User: The target is the CSD domain of human protein lin-28 homolog B.

Target sequence: RGTGHCKWFNVRMGFGFISMINREGSPLDIPVDVFVHQSKLFMEGFRSLKEGEPVEFTFKKSSKGLESIRVTGP

Starting antibody Fv: VH: EVQLVQSGAEVKKPGSSVKVSCKASGGTFSKHEYSWVRQAPGQGLEWMGAILLLIDFLNYAQKFQGRVTITADESTSTAYMELSSLRSEDTAVYYCARGSMKGDYLDYWGQGTLVTVSS VL: NFMLTQPHSVSESPGKTVTISCTRSSGSIGSEDVQWYQQRPGSAPTTVIYENNKRPSGVPDRFSGSIDSSSNSASLTISGLKTEDEADYYCQSVDLSTKSIIFGGGTKLTVL

A model of the two together, with the target as the first chain:
């Protein structure tokens, strides 16, 4: 489980990266990038993120590095 | 520093094929979109298609569907565009370009590759 | 795909201001960001405006971009024209329905 903000999101292709700043309740010294696909966004309306938008999420390791499983607003 | 270096100019006969390469440096190759854009002499820019390996994205402009093949090789950080059944109208400069992270514009361009189709 | 229409050519004197229009054929100009590219003869295009009105590092502030929803158009404005501004200019946007990058037809700017 982590928190952070949207680093960038490509609406045309439906993916982006989250900059994780807290991991398992602890602040990170250096933010860590986490991959997000639009299908993992659990929000009303159009499934996208804006740069800087605060998020809470769960994640796993995958071939893409860290990958979001479920992303919500704070 | 981001740099896109394309293969050299080519002269082709009608009915043949051409394959242009685009070697990228800087950043993680698989995370970036690579588009192909052509420009006939004295004409405007024309988007042909794009590839993004991370998400298995591959998309061709309708005009080129069936004649264009875009591929990429992550191990060499190289994108390729192959155009078949060449006609004289395909004489153009072919650019590769890297998409911005948000996917809304092309922020780095190769030097261009002139392909001349003549009999 | 929608089309982006630009004037074929524009001209103006050094020191003056020129505006290049980019009109979208269907759907709202404001629905997706508009970019502007400069292309000098023999060179690849370079970005002068992205996200409607932002300038990349190194682009002088005499270049500006704007959106006009009433005319369904974007504009590139170049003030204090210099002879080095003589180039072709292209607007560009994205058609989300086809995931395509759409260029305007291009405008030749002559500085006389």
């Amino acid at each position: 489980r982590g928190t952070g903000h949207c680093k960038w999101f490509n609406v045309r292709m439906g993916f982006g990266f989250i900059s994780m700043i807290n991991r398992e309740g602890s602040p990170l010294d250096i933010p860590v990038d986490v991959f997000v696909h639009q299908s993992k966004l659990f929000m009303e309306g159009f499934r996208s993120l804006k740069e800087g938008e605060p998020v809470e999420f769960t994640f796993k390791k995958s071939s893409k590095g860290l990958e979001s499983i479920r992303v919500t607003g704070p | 520093e981001v740099q896109l270096v394309q293969s050299g100019a080519e002269v082709k006969k009608p009915g043949s094929s051409v394959k242009v390469s685009c070697k990228a440096s800087g950043g993680t190759f698989s995370k970036h979109e690579y588009s192909w854009v052509r420009q006939a002499p004295g004409q405007g820019l024309e988007w042909m298609g794009a590839i993004l390996l991370l998400i298995d994205f591959l998309n061709y402009a309708q005009k080129f569907q069936g004649r264009v093949t875009i591929t990429a090789d992550e191990s060499t950080s190289t994108a390729y565009m192959e155009l078949s059944s060449l006609r004289s109208e395909d004489t153009a400069v072919y650019y590769c370009a890297r998409g911005s992270m948000k996917g809304d514009y092309l922020d780095y361009w190769g030097q261009g590759t002139l392909v001349t189709v003549s009999s | 795909n929608f089309m982006l229409t630009q004037p074929h050519s524009v001209s103006e004197s050094p020191g003056k201001t020129v505006t290049i229009s980019c009109t979208r054929s269907s759907g709202s100009i404001g629905s997706e960001d508009v970019q502007w590219y400069q292309q000098r003869p023999g060179s690849a295009p370079t970005t002068v405006i992205y996200e409607n009105n932002k300038r990349p590092s190194g682009v002088p502030d005499r270049f500006s971009g704007s959106i006009d929803s009433s005319s369904n158009s974007a504009s590139l404005t170049i003030s204090g024209l210099k002879t080095e501004d003589e180039a072709d200019y292209y607007c560009q946007s994205v058609d989300l329905s086809t995931k395509s990058i759409i260029f305007g037809g291009g405008t030749k700017l002559t500085v006389l």

All structures and binding outcomes here are predictions, with no experimental measurements behind them.

Numbering each chain sequentially, with H: and L: for the heavy and light chains and no prefix for the target, is the effect of H:E33Y on affinity positive, negative, or null?

Reply: Strongly negative, by prediction. In CDR-H1, H:E33 forms a salt bridge with R12 and rests against M13. Tyrosine removes the charge and adds bulk, but yields no reliable pose to explain the loss.

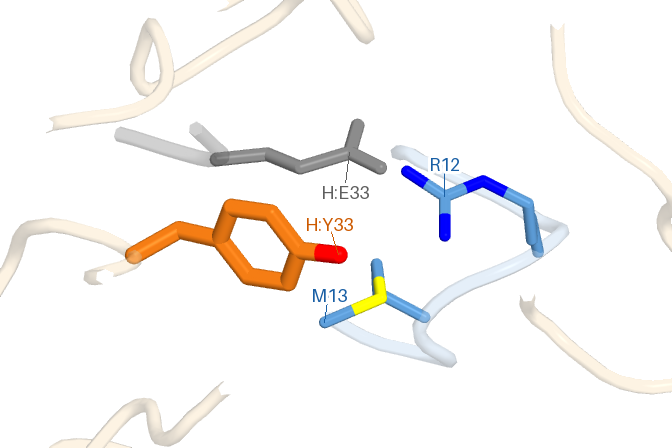
H:E33Y near R12 and M13, with the old side chain gray, the new one orange and target residues blue. These views use one predicted model apiece and draw its polar contacts as dashes; the text goes by what most predictions agree on, which may be fewer bonds.

User: Does binding get worse or better with H:I55M?

Reply: Most likely neither, the predictions say. In CDR-H2, isoleucine touches M13, F15 and F35. Methionine loses M13 but keeps both aromatic contacts, which may suffice. H:I55 stays.

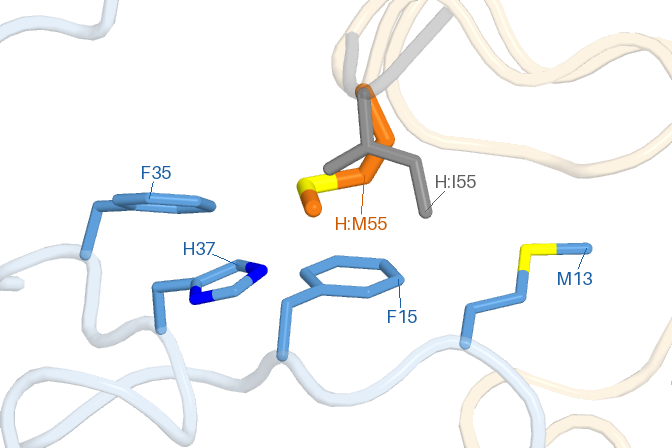
H:I55M with M13, F15, F35 and H37.

User: Should L:L96W go into affinity maturation?

Reply: No; it is predicted to undermine binding. This CDR-L3 leucine lies against V11 and R12. Tryptophan may be too large there, though its pose is too uncertain to tell.

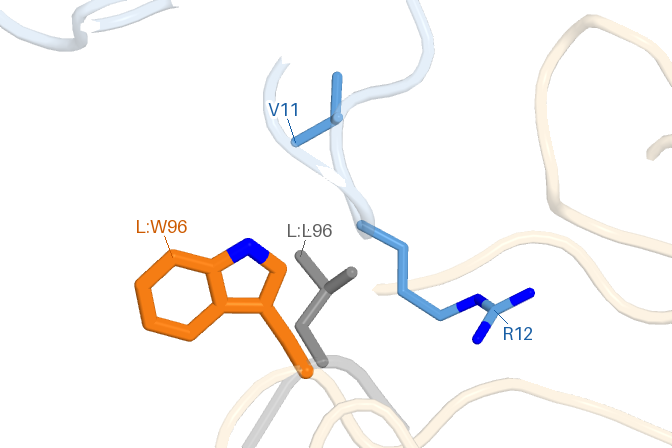
L:L96W beside V11 and R12.

User: Is the effect of H:F57L positive, negative, or null?

Reply: Null, as modelled. Either side chain touches M13 from CDR-H2, so the ring seems dispensable. Elsewhere, H:K102 gains W8 and E51 while H:L54 loses F15 and F35. H:F57 stays.

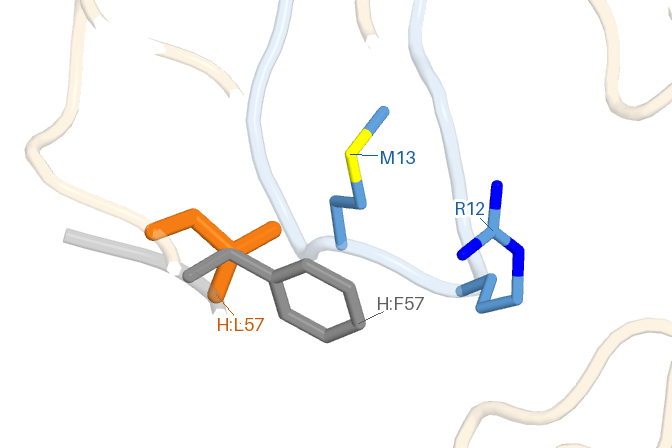
H:F57L near R12 and M13.

User: Can you tell me whether binding gets worse or better with H:E33I?

Reply: Worse, by prediction. Isoleucine keeps the M13 contact but cannot form the R12 salt bridge. Tyrosine also lacks the charge, suggesting that this pairing matters.

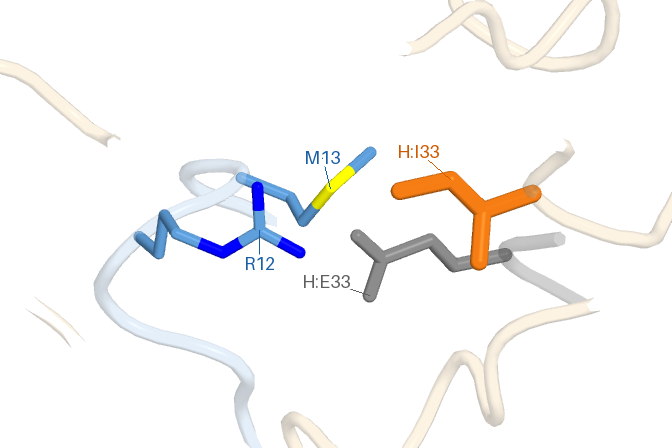
H:E33I with R12 and M13.

User: Should H:G103N be carried forward?

Reply: Yes; it is predicted to boost binding and enters the working design. The CDR-H3 glycine's backbone hydrogen bond to R12 disappears, and asparagine only grazes N10. The benefit may come through its neighbours: H:K102 now touches W8 and forms a salt bridge with E51, while H:D104 hydrogen-bonds to N10. Meanwhile, H:K31 and H:L54 lose contact with F17.

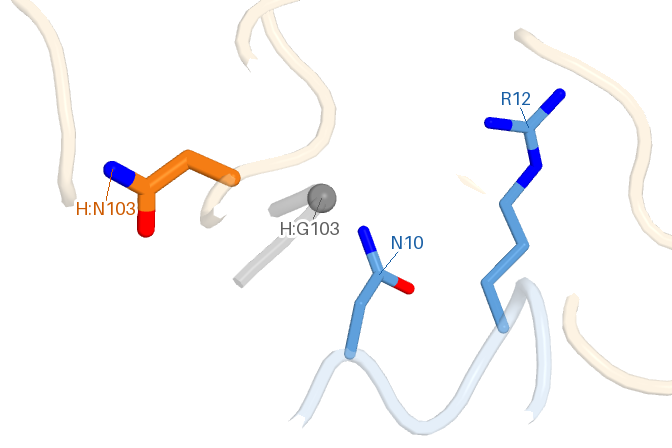
H:G103N near N10 and R12.

User: What is the effect of H:L54F on affinity?

Reply: Positive, as computed, so it joins the working design. In CDR-H2, leucine touches F15, F35 and K64; phenylalanine keeps these and recovers F17. Its broad ring probably covers this aromatic patch better. H:M101 also gains F15, although H:K102 loses its salt bridge.

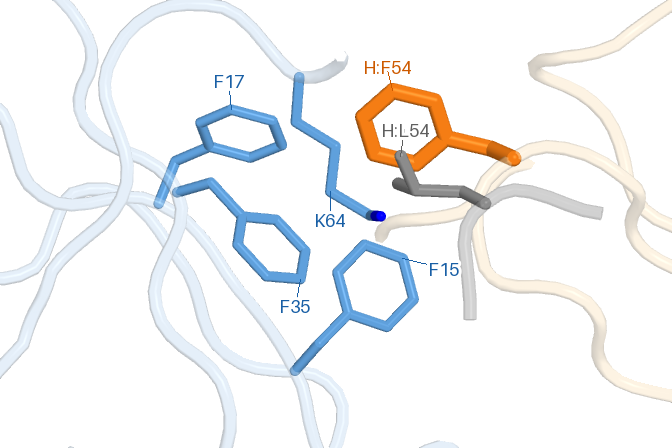
H:L54F with F15, F17, F35 and K64.

User: Does binding get worse or better with H:I55V/H:K102L?

Reply: Worse is the prediction. The smaller valine keeps F15 and F35 but loses M13. Leucine touches W8 from CDR-H3 as lysine does, while nearby H:D104 loses its hydrogen bond to N10. This round cannot assign the cost to either substitution.

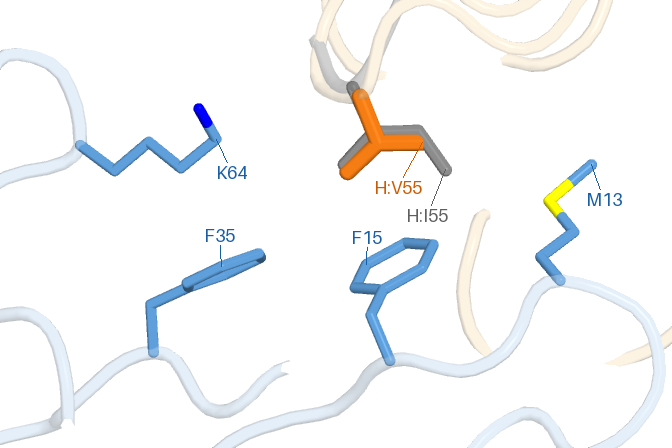
H:I55V with M13, F15, F35 and K64.

User: Should H:I55W go into the working design?

Reply: No; it weakens modelled binding. Tryptophan keeps F15 and F35 and trades M13 for F17 and K64. Despite new polar contacts to K64 nearby, H:L52 loses F15, and H:F54 loses F15 and F17. The large ring seems to displace useful neighbours.

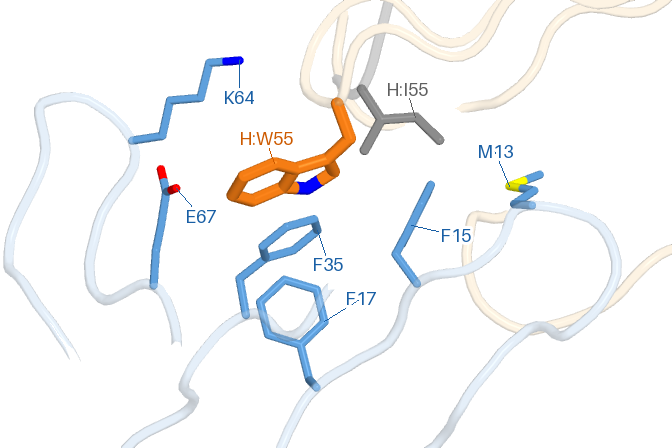
H:I55W among M13, F15, F17, F35 and K64.

User: Is H:M101R positive, negative, or null for affinity?

Reply: Negative, by prediction. Arginine preserves this CDR-H3 position's W8 contact and backbone hydrogen bond to N10, but loses F15. Nonpolar methionine probably suits that ring better, and a restored salt bridge between H:K102 and E51 does not compensate.

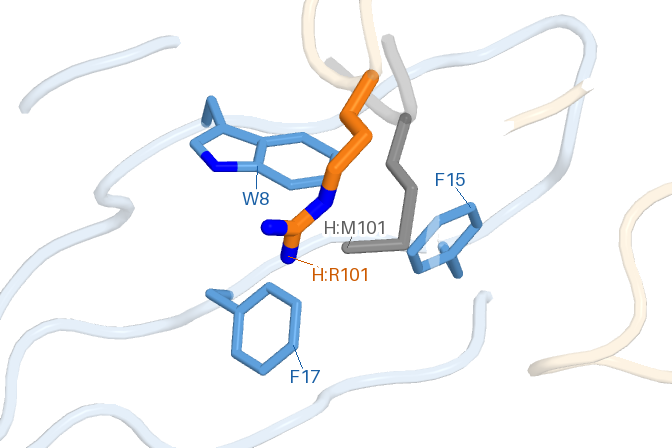
H:M101R near W8, F15 and F17.

User: Does the H:F54V variant bind worse or better?

Reply: Far worse, as modelled. Of F15, F17, F35 and K64, valine reaches only F35, and H:I55, H:M101 and L:L96 also lose contacts. H:S30 and H:K31 pick up K64, but apparently cannot replace the ring's coverage of the aromatic patch.

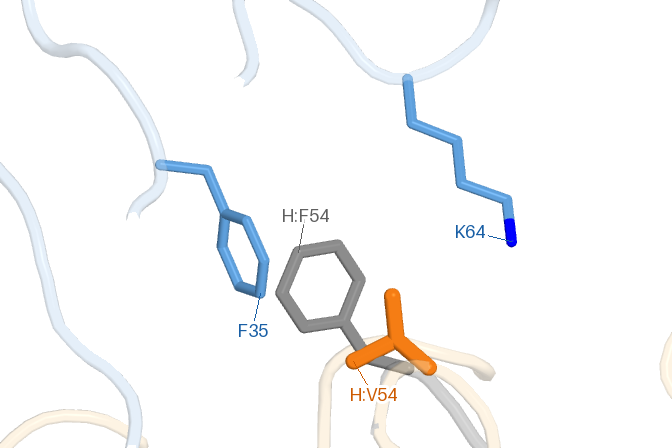
H:F54V near F35 and K64, with the old binder laid onto the new pose.

User: Should L:V94Q go into affinity maturation?

Reply: No; predicted binding slips slightly. Valine and the more polar glutamine both lie against R12 from CDR-L3, so the contacts do not explain the difference.

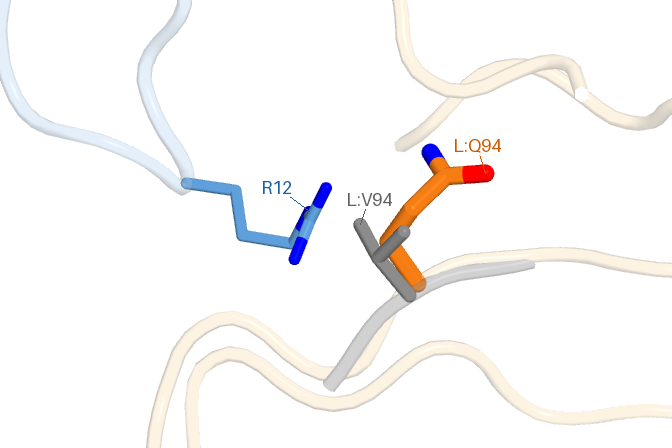
L:V94Q beside R12.

User: Is the effect of H:A50E positive, negative, or null?

Reply: Null, as computed. The CDR-H2 alanine only brushes R12. Glutamate forms a salt bridge with it, but H:E33 loses its own, so one acid apparently just replaces the other. H:A50 stays.

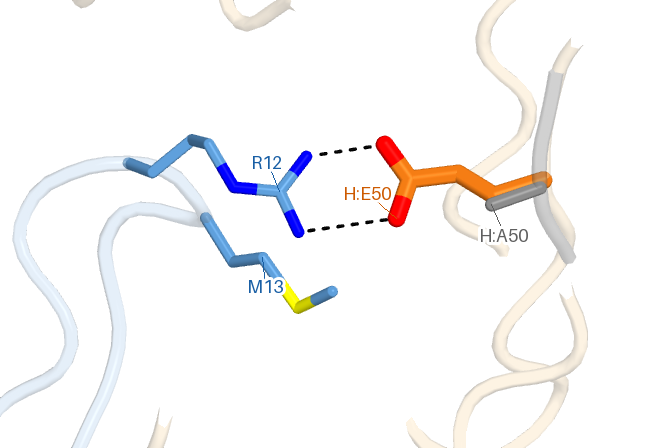
H:A50E with R12 and M13.

User: Does binding get worse or better with L:K99E?

Reply: Slightly worse, the predictions suggest. This CDR-L3 position hydrogen-bonds to R12 through its backbone with either residue. Glutamate also leans on R12, but forms no salt bridge. Elsewhere H:I55 loses M13, which may contribute.

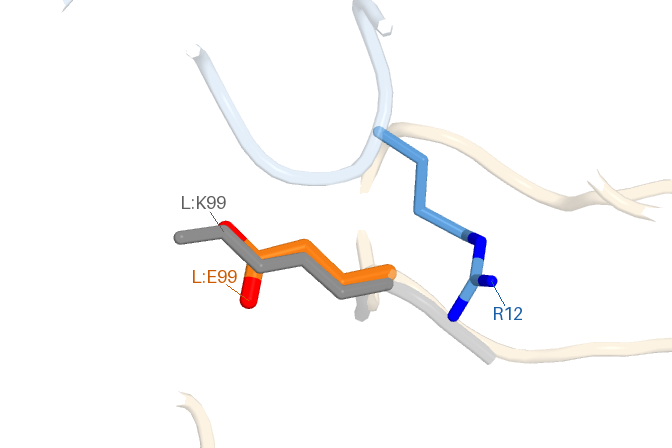
L:K99E beside R12.

User: Should H:I55M/H:D104E be carried forward?

Reply: No; the pair is expected to weaken binding slightly. Methionine again loses M13, while glutamate in CDR-H3 keeps aspartate's N10 hydrogen bond and R12 salt bridge. H:I55M alone looks neutral in the starting design, but that different background leaves the cause here unresolved.

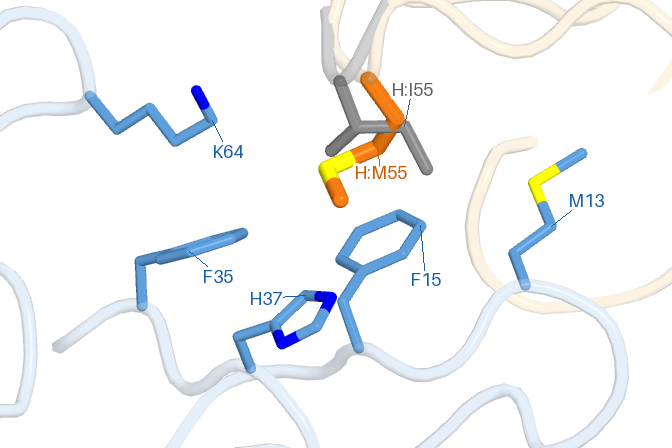
H:I55M with M13, F15, F35, H37 and K64.

User: What is the effect of H:D104N/L:I101F on affinity?

Reply: Slightly positive, by prediction, and both enter the working design. Asparagine gives up the N10 hydrogen bond and stays against R12, with a hydrogen bond replacing the salt bridge. In CDR-L3, phenylalanine touches R12 as isoleucine does. An aromatic ring may suit arginine's flat, charged group, but neither substitution can be credited alone.

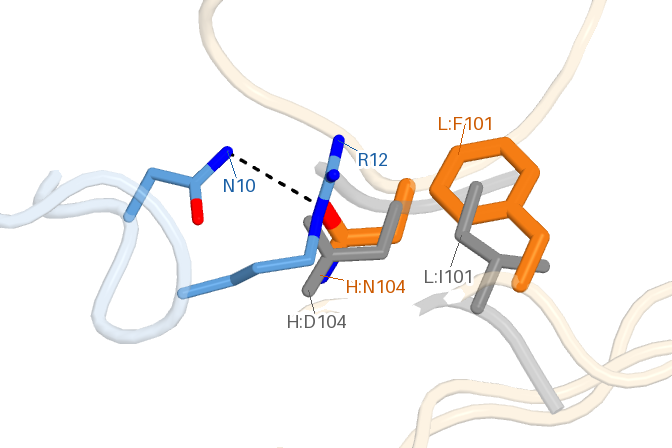
H:D104N/L:I101F with N10 and R12.

User: Does binding get worse or better with H:F54L?

Reply: Worse, as modelled. Phenylalanine contacts F15, F17, F35 and K64, whereas the restored leucine merely skims F15 and K64. This again suggests that the patch favors a ring over smaller aliphatic side chains.

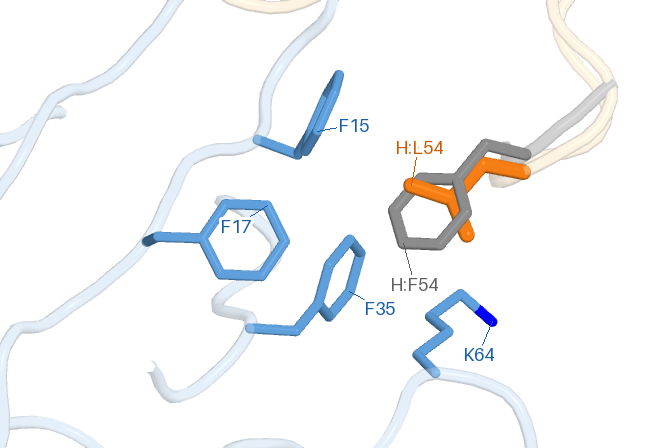
H:F54L with F15, F17, F35 and K64.

User: Which design is best overall?

Reply: The one carrying H:L54F/H:G103N/H:D104N/L:I101F. It is predicted to bind far better than the starting design, with moderate confidence in its modelled interface.

Final sequence: VH: EVQLVQSGAEVKKPGSSVKVSCKASGGTFSKHEYSWVRQAPGQGLEWMGAILLFIDFLNYAQKFQGRVTITADESTSTAYMELSSLRSEDTAVYYCARGSMKNNYLDYWGQGTLVTVSS VL: NFMLTQPHSVSESPGKTVTISCTRSSGSIGSEDVQWYQQRPGSAPTTVIYENNKRPSGVPDRFSGSIDSSSNSASLTISGLKTEDEADYYCQSVDLSTKSFIFGGGTKLTVL

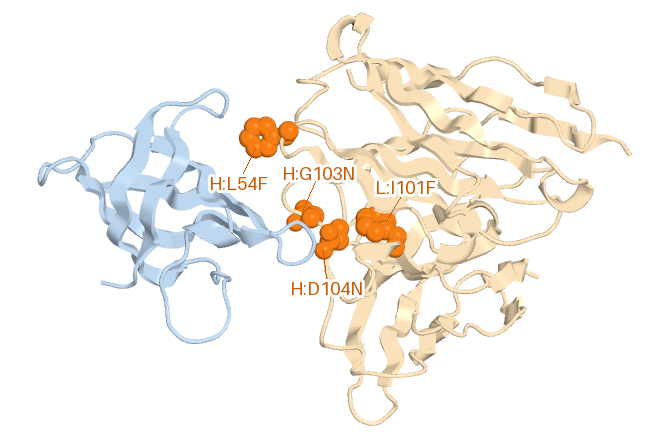
The whole final complex, with the target pale blue, the binder pale orange and side chains that differ from the start as orange spheres.

User: What does this target want from a binder?

Reply: The predictions favor hydrophobic cover over M13, F15, F17 and F35: phenylalanine at H:54, supported by H:L52, a medium-sized nonpolar residue at H:55, and phenylalanine or leucine at H:57. In CDR-H3, they favor methionine at H:101, spanning W8 and F15, and asparagine at H:103, which may help position its neighbours.

Around R12, they favor a salt bridge from H:E33, nonpolar contacts from L:V94 and L:L96, and, modestly, H:N104 together with L:F101, while L:K99 supplies a backbone hydrogen bond. Extra acids near R12 bring no predicted gain.

They argue against removing the charge at H:33, shrinking H:54, putting arginine at H:101, or placing tryptophan at H:55 or L:96.